# Side-chain swaps in a nanobody against a putative HTH-type regulator

The target was a putative HTH-type transcriptional regulator from unclassified Candidatus Omnitrophota, possibly a single domain of it: MSKPSIDPRILERAAKTLKALAHPDRLRIVEELRSRERAVGELTEKLGLAQAIVSKHLAQLKRAGVLESRTDANFRYYSLANPRGMEILNCIKKSCPGGK

The starting binder was a 114-residue nanobody (VHH): DVQLQESGGGLVQAGGSLRLSCAASGSISSFYMVGWWRQAPGKEREFVARILNTGYILLADSVKGRFTISIDSAENTLALQMNRLKPEDTAVYYCFAFSSDSYWGQGTQVTVSS

Predicted starting complex, target first:
């Protein structure tokens, strides 16, 4: 079996995703979105952070393709764009003591 | 264990249409999200479309207005209607489903000739 090689373009996209996830609050946001979409106000309440801080994190995650947003009845909802971000988080949790 | 099986791929002329289907061994409506990715030769797998369990749809910009994603509850299938196909849409199309884990189909080839 030849040694593995990784397409440089894959590495660039993975790095962008990892950089976007490299913050405790952004990891918490992804975790809160693991089972359903949530409004910005709900995320703010759950994280216990100022709305400006949460909104900045959400924009960073969306720009990186981790999250997507929609507007309904004057509320903005965020969701996972695809499973990629949660798969990364699950991998981290599996590698740590007590992770499951 | 969840198994996904794609069908409906084939060869089509540019401007034509194809309808892909994805059958699941479990209830499709029970997943947080279901959708489609594709991979062209020599390119990275790219997102095409997904539906959340709330019914909200996200389509990639490159396919908006041309592709439609839907769930047929009676058939327990996920569908991708692809209209006005272009040579750039040539790829292997993969069905995926996600809740706590990700499940992927084996893929179906779509080839669009000019």
């Amino acid at each position: 079996m030849s040694k593995p090689s990784i397409d440089p373009r894959i590495l660039e996209r993975a790095a962008k995703t990892l950089k976007a996830l490299a913050h405790p609050d952004r990891l918490r946001i992804v975790e809160e979105l693991r089972s359903r979409e949530r409004a910005v106000g709900e995320l703010t309440e759950k994280l216990g952070l100022a709305q400006a801080i949460v909104s900045k994190h959400l924009a960073q995650l969306k720009r990186a393709g981790v999250l997507e947003s929609r507007t309904d009845a004057n509320f903005r909802y965020y969701s996972l764009a695809n499973p990629r971000g949660m798969e990364i988080l699950n991998c981290i949790k599996k590698s740590c003591p007590g992770g499951k | 264990d969840v198994q996904l099986q794609e069908s409906g791929g084939g060869l089509v002329q540019a401007g034509g249409s194809l309808r892909l289907s994805c059958a699941a061994s479990g209830s499709i409506s029970s997943f947080y999200m279901v959708g489609w990715w594709r991979q062209a030769p020599g390119k990275e797998r790219e997102f095409v479309a997904r539906i959340l369990n709330t019914g909200y749809i996200l389509l990639a910009d490159s396919v908006k207005g041309r592709f439609t994603i839907s769930i047929d509850s009676a058939e327990n299938t996920l569908a991708l209607q692809m209209n006005r196909l272009k040579p750039e849409d040539t790829a292997v199309y993969y069905c995926f489903a996600f809740s706590s884990d990700s499940y992927w189909g084996q893929g179906t080839q779509v080839t669009v000739s000019s």

The site comprised the target's loop residues R34 to E37, A81 and N82, strand residues E68, R70, S79 and L80, and helical residues I10, L33, P83, R84, M86, E87 and N90. Numbering is sequential along each chain, not by an antibody scheme.

All structures and binding effects here came from computation, not experiment. Each trial swapped binder residues in the incumbent, the best design up to that point.

## Trial 1: N53H+F98K

N53H+F98K was predicted to reduce binding. The binder's N53, in CDR2, had only grazed target S35, while F98, in CDR3, had rested on target P83 and M86. The variant could not be placed reliably. Lysine may suit that nonpolar patch poorly, but neither swap was tested alone.

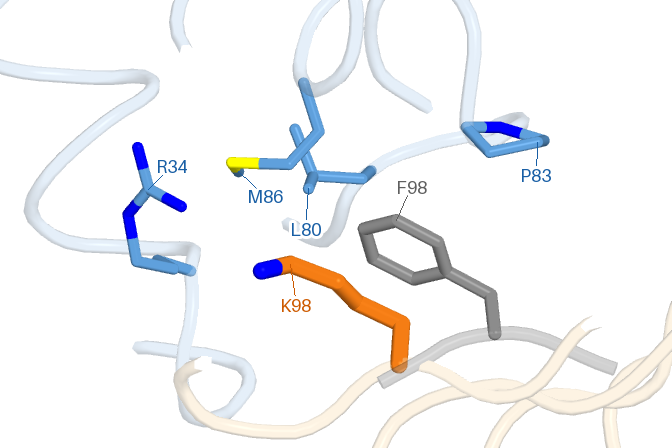
F98K near target R34, L80, P83 and M86, with the old side chain gray, the new one orange and target residues blue. In every panel, a dashed line is a polar contact in that particular model; the discussion ignores those that don't recur across predictions.

## Trial 2: Y32L

The computed effect of Y32L on binding was null. In CDR1, the tyrosine had hydrogen-bonded to the backbone of target L33 and lain against R34, S35, R36 and L80. Leucine touched only R34. The contacts did not explain why so large a loss was tolerated, and the starting design stayed.

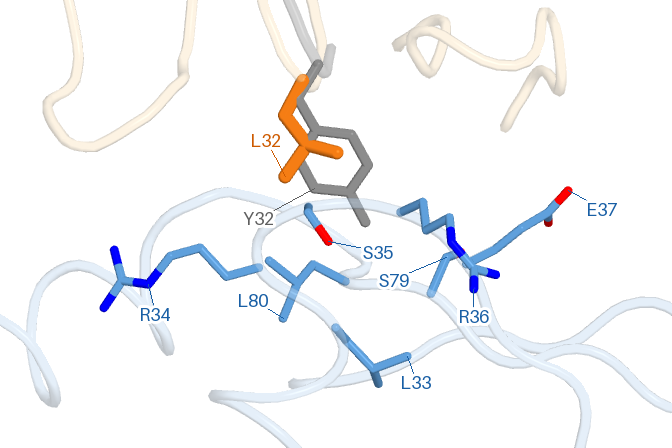
Y32L beside target L33 to E37, S79 and L80.

## Trial 3: F98A

With F98A, the binder was expected to track the incumbent closely. Alanine kept target M86 but gave up P83. In the binder's framework, W37 picked up P83 and W104 gained a hydrogen bond to target E87, perhaps compensating. The swap was not kept.

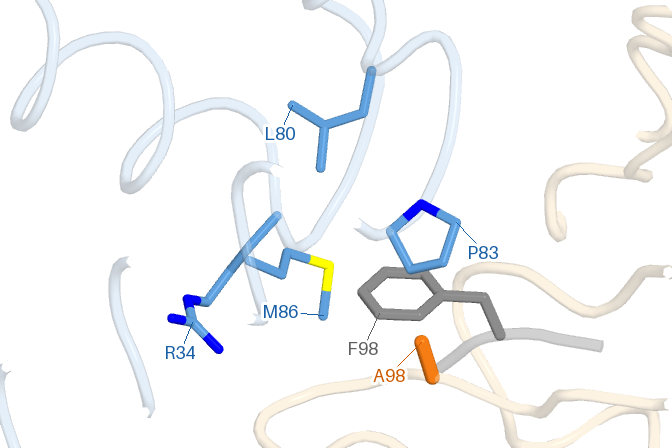
F98A near target P83 and M86.

## Trial 4: F98V+S100N

Against the incumbent, F98V+S100N likely won on binding. Valine reached both target P83 and M86, as phenylalanine had. The backbone at binder position 100 switched its hydrogen bond from target N90 to R34, while binder D101 took over N90 and W104 bonded to target E87.

The W104 bond had also appeared with alanine at 98, suggesting that a smaller side chain made room for it. Neither swap could be credited alone, and both were carried forward.

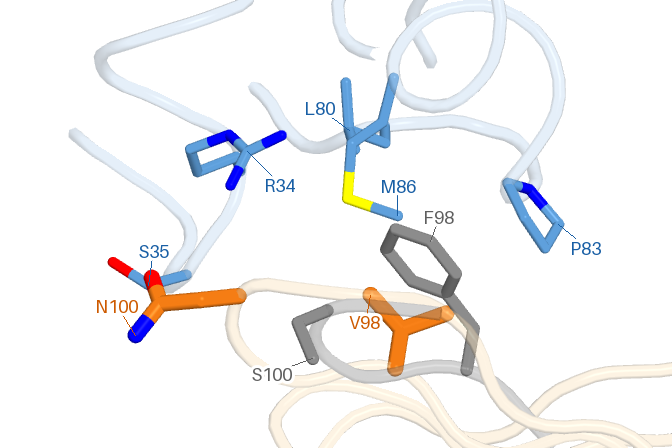
F98V+S100N near target R34, S35, P83 and M86.

## Trial 5: Y56N

What Y56N did to predicted binding was reduce it. The CDR2 tyrosine had lain against target R70, and with asparagine no dependable binding geometry emerged. An aromatic ring offers arginine a broad, electron-rich face, which a short amide probably could not replace.

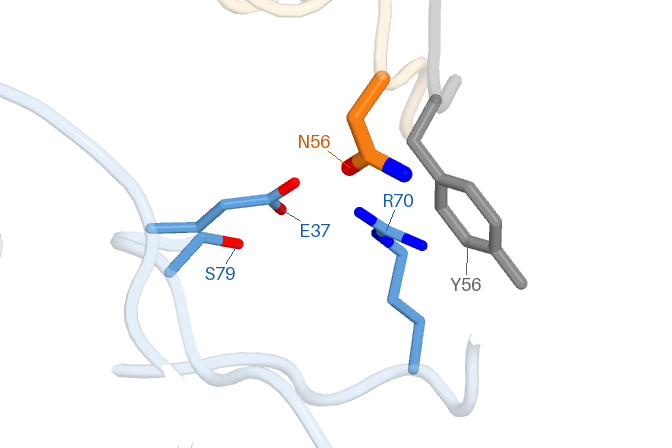
Y56N near target E37, R70 and S79.

## Trial 6: Y32R

The modelled effect of Y32R was strongly unfavorable. By now the binder's Y32 hydrogen-bonded to the backbones of both target L33 and L80. Arginine left the complex unresolved, possibly because it lacked the ring's shape and brought positive charge near target R34 and R36.

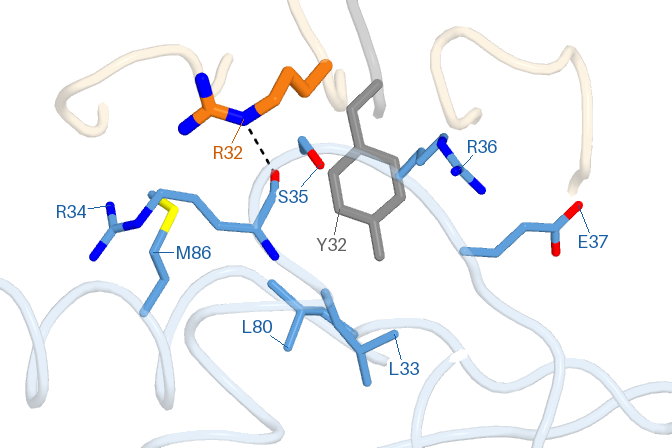
Y32R beside target L33 to E37, L80 and M86.

## Trial 7: Y56R+V98F

With Y56R+V98F, the binder was expected to underperform the incumbent. The swaps replaced the tyrosine on target R70 and the valine on P83 and M86, and no reliable pose resulted. Phenylalanine had been accommodated at 98 originally, so repulsion from R70 was a plausible cause, though not an isolated one.

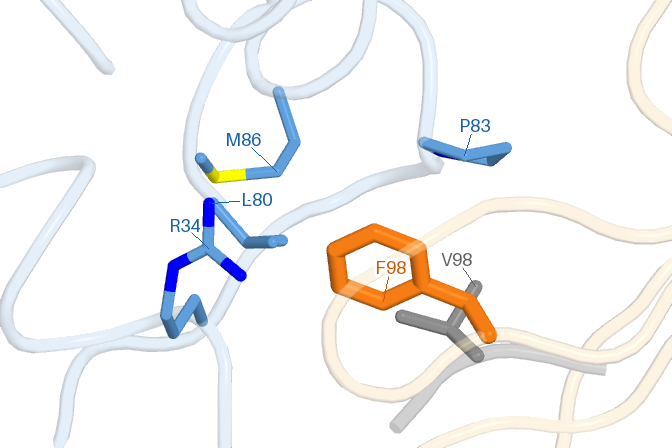
V98F near target P83 and M86.

## Trial 8: F96V

F96V likely lost on binding. The binder's CDR3 phenylalanine had covered target P83, whereas valine made no lasting contact. Binder Y32 also lost its packing on target R34, and binder W37 left target R84. The ring's reach apparently helped seat the wider interface.

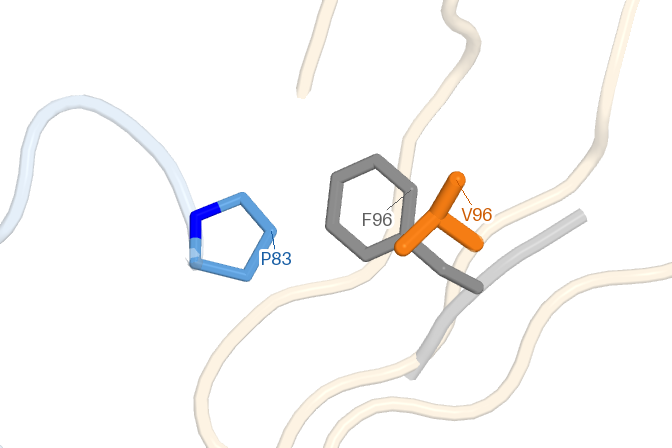
F96V near target P83.

## Trial 9: S102T

S102T did essentially nothing to predicted binding. The CDR3 serine had touched target P83 and E87 and hydrogen-bonded to the latter; threonine kept only P83. Binder R45 gained a salt bridge to E87, while binder D101 lost its bond to target N90. These changes may have cancelled, and serine stayed.

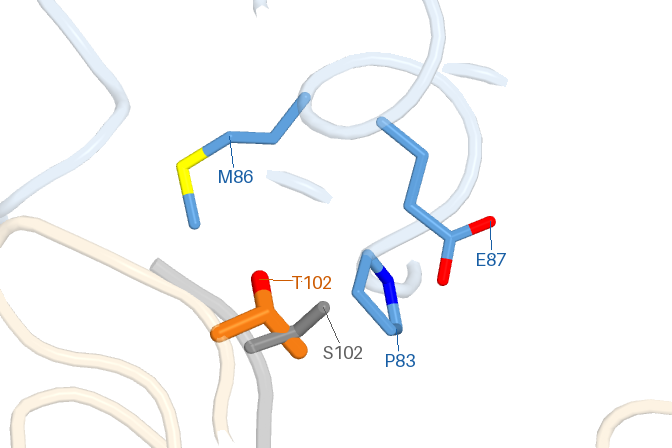
S102T near target P83, M86 and E87.

## Trial 10: Y32H+Y56K

The computed effect of Y32H+Y56K was strongly unfavorable. It removed both the tyrosine bonded to target L33 and L80 and the one on target R70, leaving no credible placement. Histidine may have been too short and lysine repelled by R70, but their shares could not be separated.

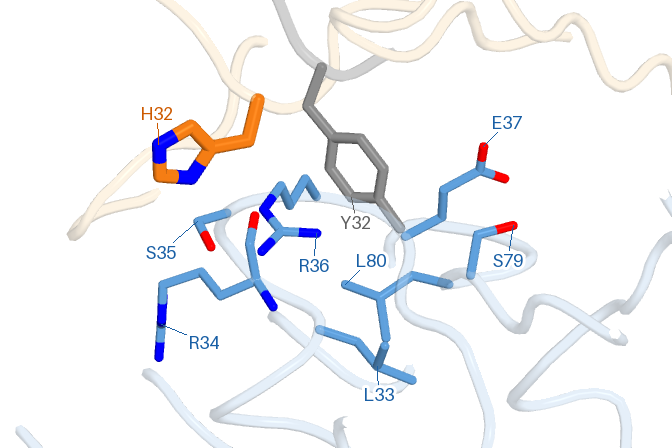
Y32H beside target L33 to E37, S79 and L80.

## Trial 11: R50V

With R50V, the binder was expected to fall far below the incumbent. The CDR2 arginine had hydrogen-bonded to target S79 and the backbones of L80 and A81, and the variant had no trustworthy pose. Valine has neither the length nor the donor groups for those bonds, which probably explained the loss.

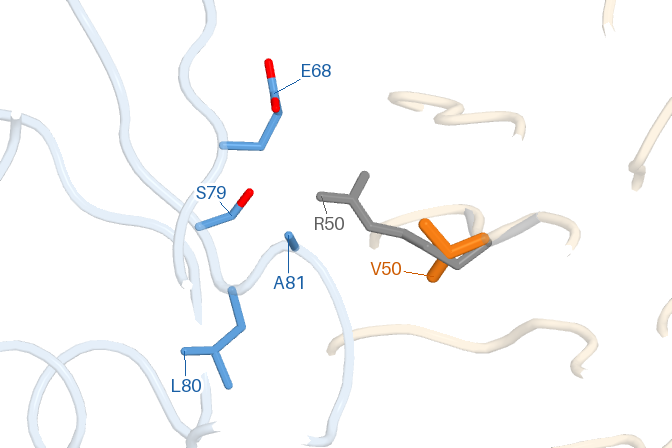
R50V, laid onto the earlier design's pose, near target E68, S79, L80 and A81.

## Trial 12: S99D

Against the incumbent, S99D likely won on binding. The CDR3 serine had only brushed target R34, S35 and M86. Aspartate made no persistent contact, and binder D101 lost its bond to target N90, so contacts did not explain the gain. Longer-range attraction to the target's arginines was one possibility. The swap was kept.

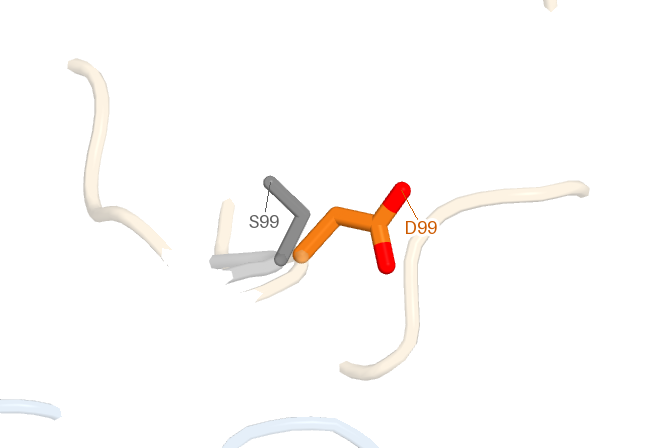
S99D, with no target residue close enough to be drawn.

## Trial 13: Y32L

Y32L, tried in the new incumbent, sharply reduced predicted binding. The binder's tyrosine had held two backbone hydrogen bonds and lain along target L33 to R36 and L80; with leucine, the pose became uncertain. The same swap had been neutral in trial 2, suggesting that the reworked interface depended more on this tyrosine.

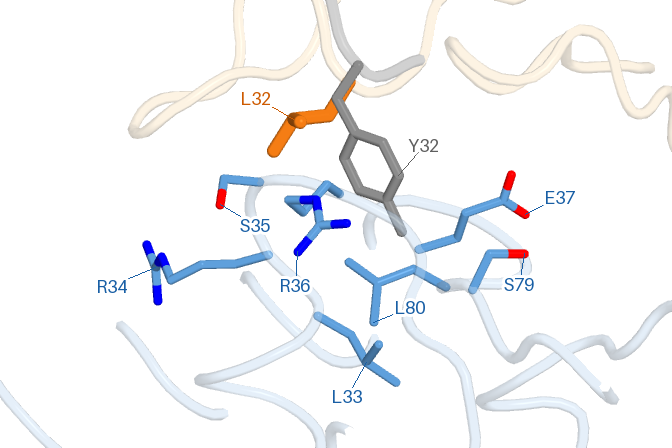
Y32L, laid onto the earlier design's pose, beside target L33 to E37, S79 and L80.

## Trial 14: Y32W

The modelled effect of Y32W was unfavorable. Tryptophan kept most of the packing but bonded to the backbones of target R34 and S35 instead of L33 and L80. Binder M33 lost target L80, and binder N100 lost a hydrogen bond to target R34. The larger ring seemed to fit at its neighbors' expense.

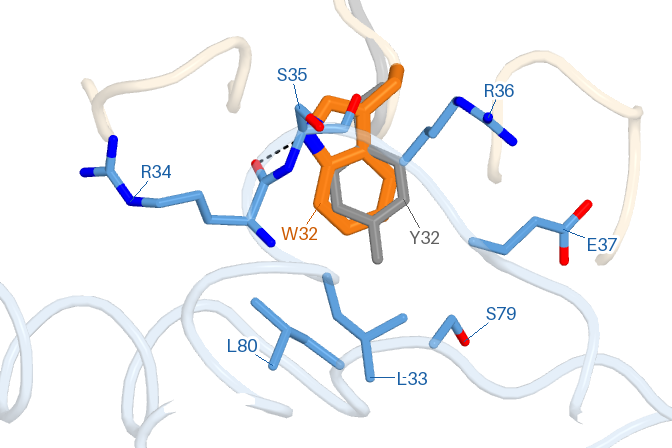
Y32W beside target L33 to E37, S79 and L80.

## Trial 15: Y56S+N100D

With Y56S+N100D, the binder was expected to trail the incumbent badly. Its Y56 had covered target R70, and its N100 had bonded to target R34 through both backbone and side chain. No convincing complex emerged. Aspartate can pair with arginine, so the lost ring was a natural suspect, but the paired swaps left this open.

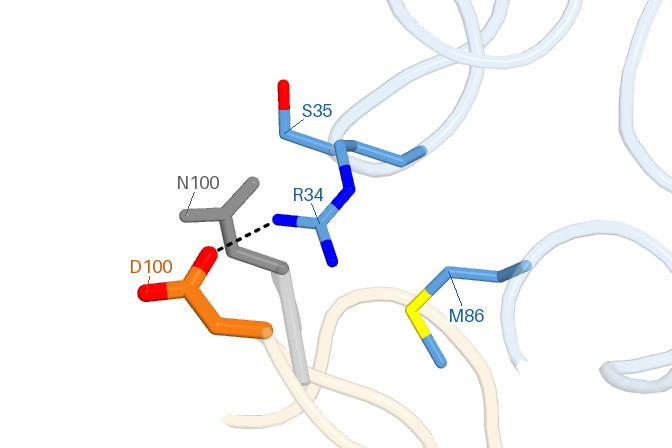
N100D near target R34, S35 and M86.

## Trial 16: F31I

F31I likely won on binding by a wide margin. Neither phenylalanine nor isoleucine at this CDR1 position stayed in contact with the target, so the contacts offered no explanation. Isoleucine may have favored a loop shape that presented the binder's neighboring Y32 well. The variant became the incumbent.

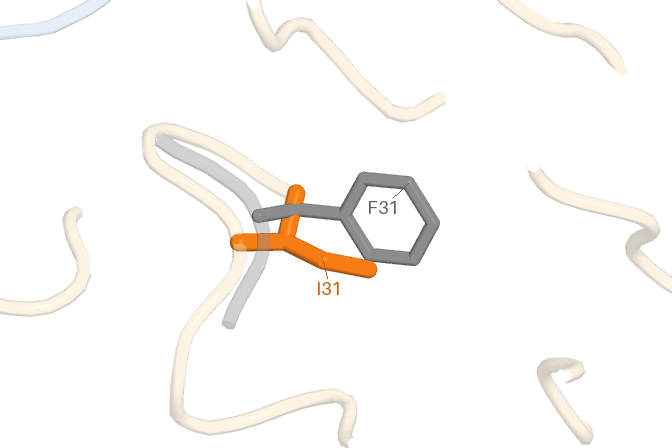
F31I, with no target residue close enough to be drawn.

## Trial 17: Y32W+Y56P

Y32W+Y56P greatly reduced predicted binding. Tryptophan lay against target S35, R36 and E37 without the tyrosine's hydrogen bonds, while proline still touched target R70. Binder W104 gained packing on target E87, and binder T54 lost packing on target E37. Y32W alone had been costly in trial 14; proline's share was unknown.

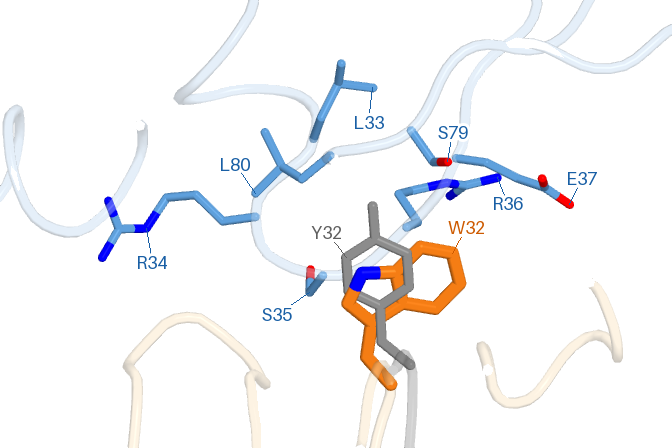
Y32W beside target L33 to E37, S79 and L80.

## Trial 18: Y32R

The computed effect of Y32R was again strongly unfavorable. Without the tyrosine bridging target L33 and L80, the binder could not be positioned with confidence. The intervening swaps had not made arginine acceptable beside the target's positively charged loop, and the incumbent stayed.

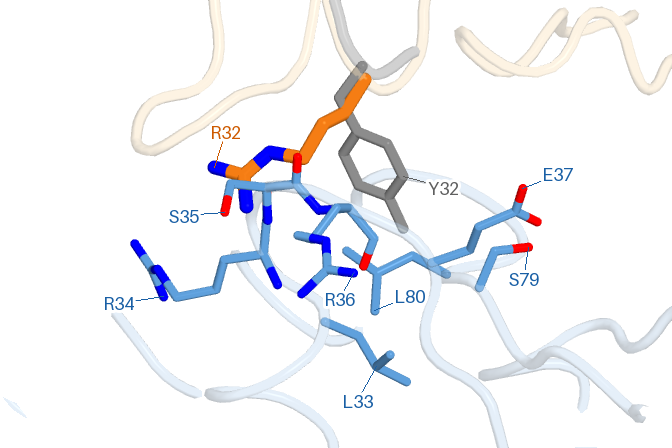
Y32R, laid onto the earlier design's pose, beside target L33 to E37, S79 and L80.

## The final design and the target's preferences

The best design carried F31I+F98V+S99D+S100N and was predicted to bind far better than the start, with a confidently modelled interface: DVQLQESGGGLVQAGGSLRLSCAASGSISSIYMVGWWRQAPGKEREFVARILNTGYILLADSVKGRFTISIDSAENTLALQMNRLKPEDTAVYYCFAVDNDSYWGQGTQVTVSS

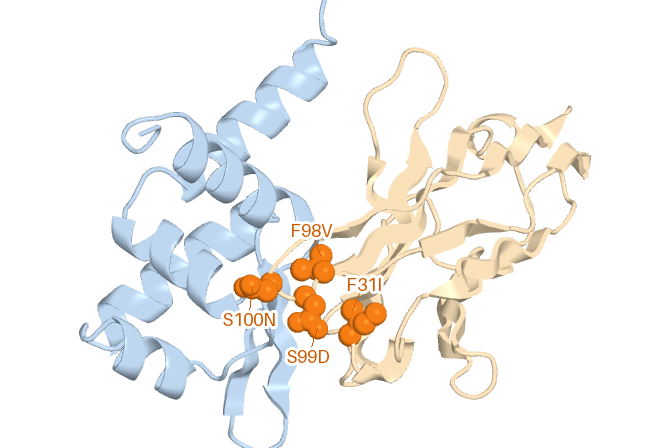
The whole final complex, with the target pale blue, the binder pale orange and side chains that differ from the start as orange spheres.

The predictions favored three binder anchors: tyrosine at 32, bonding to the backbones of target L33 and L80; arginine at 50, bonding to target S79, L80 and A81; and tyrosine at 56, lying against target R70.

Over target P83 and M86, they favored nonpolar cover, with a ring at binder position 96 and valine sufficient at 98. That valine came with asparagine at 100, which bonded to target R34. Binder S102 and W104 supplied hydrogen bonds to target E87, although threonine was tolerated at 102. Isoleucine at 31 and aspartate at 99 were favored despite making no steady contact.

The predictions argued against shortening the binder's R50 or F96, removing its ring at 56, or replacing Y32 once CDR3 had changed. Every variant that put a new positive charge near the target's arginines also fared worse, though only Y32R tested this as a single swap.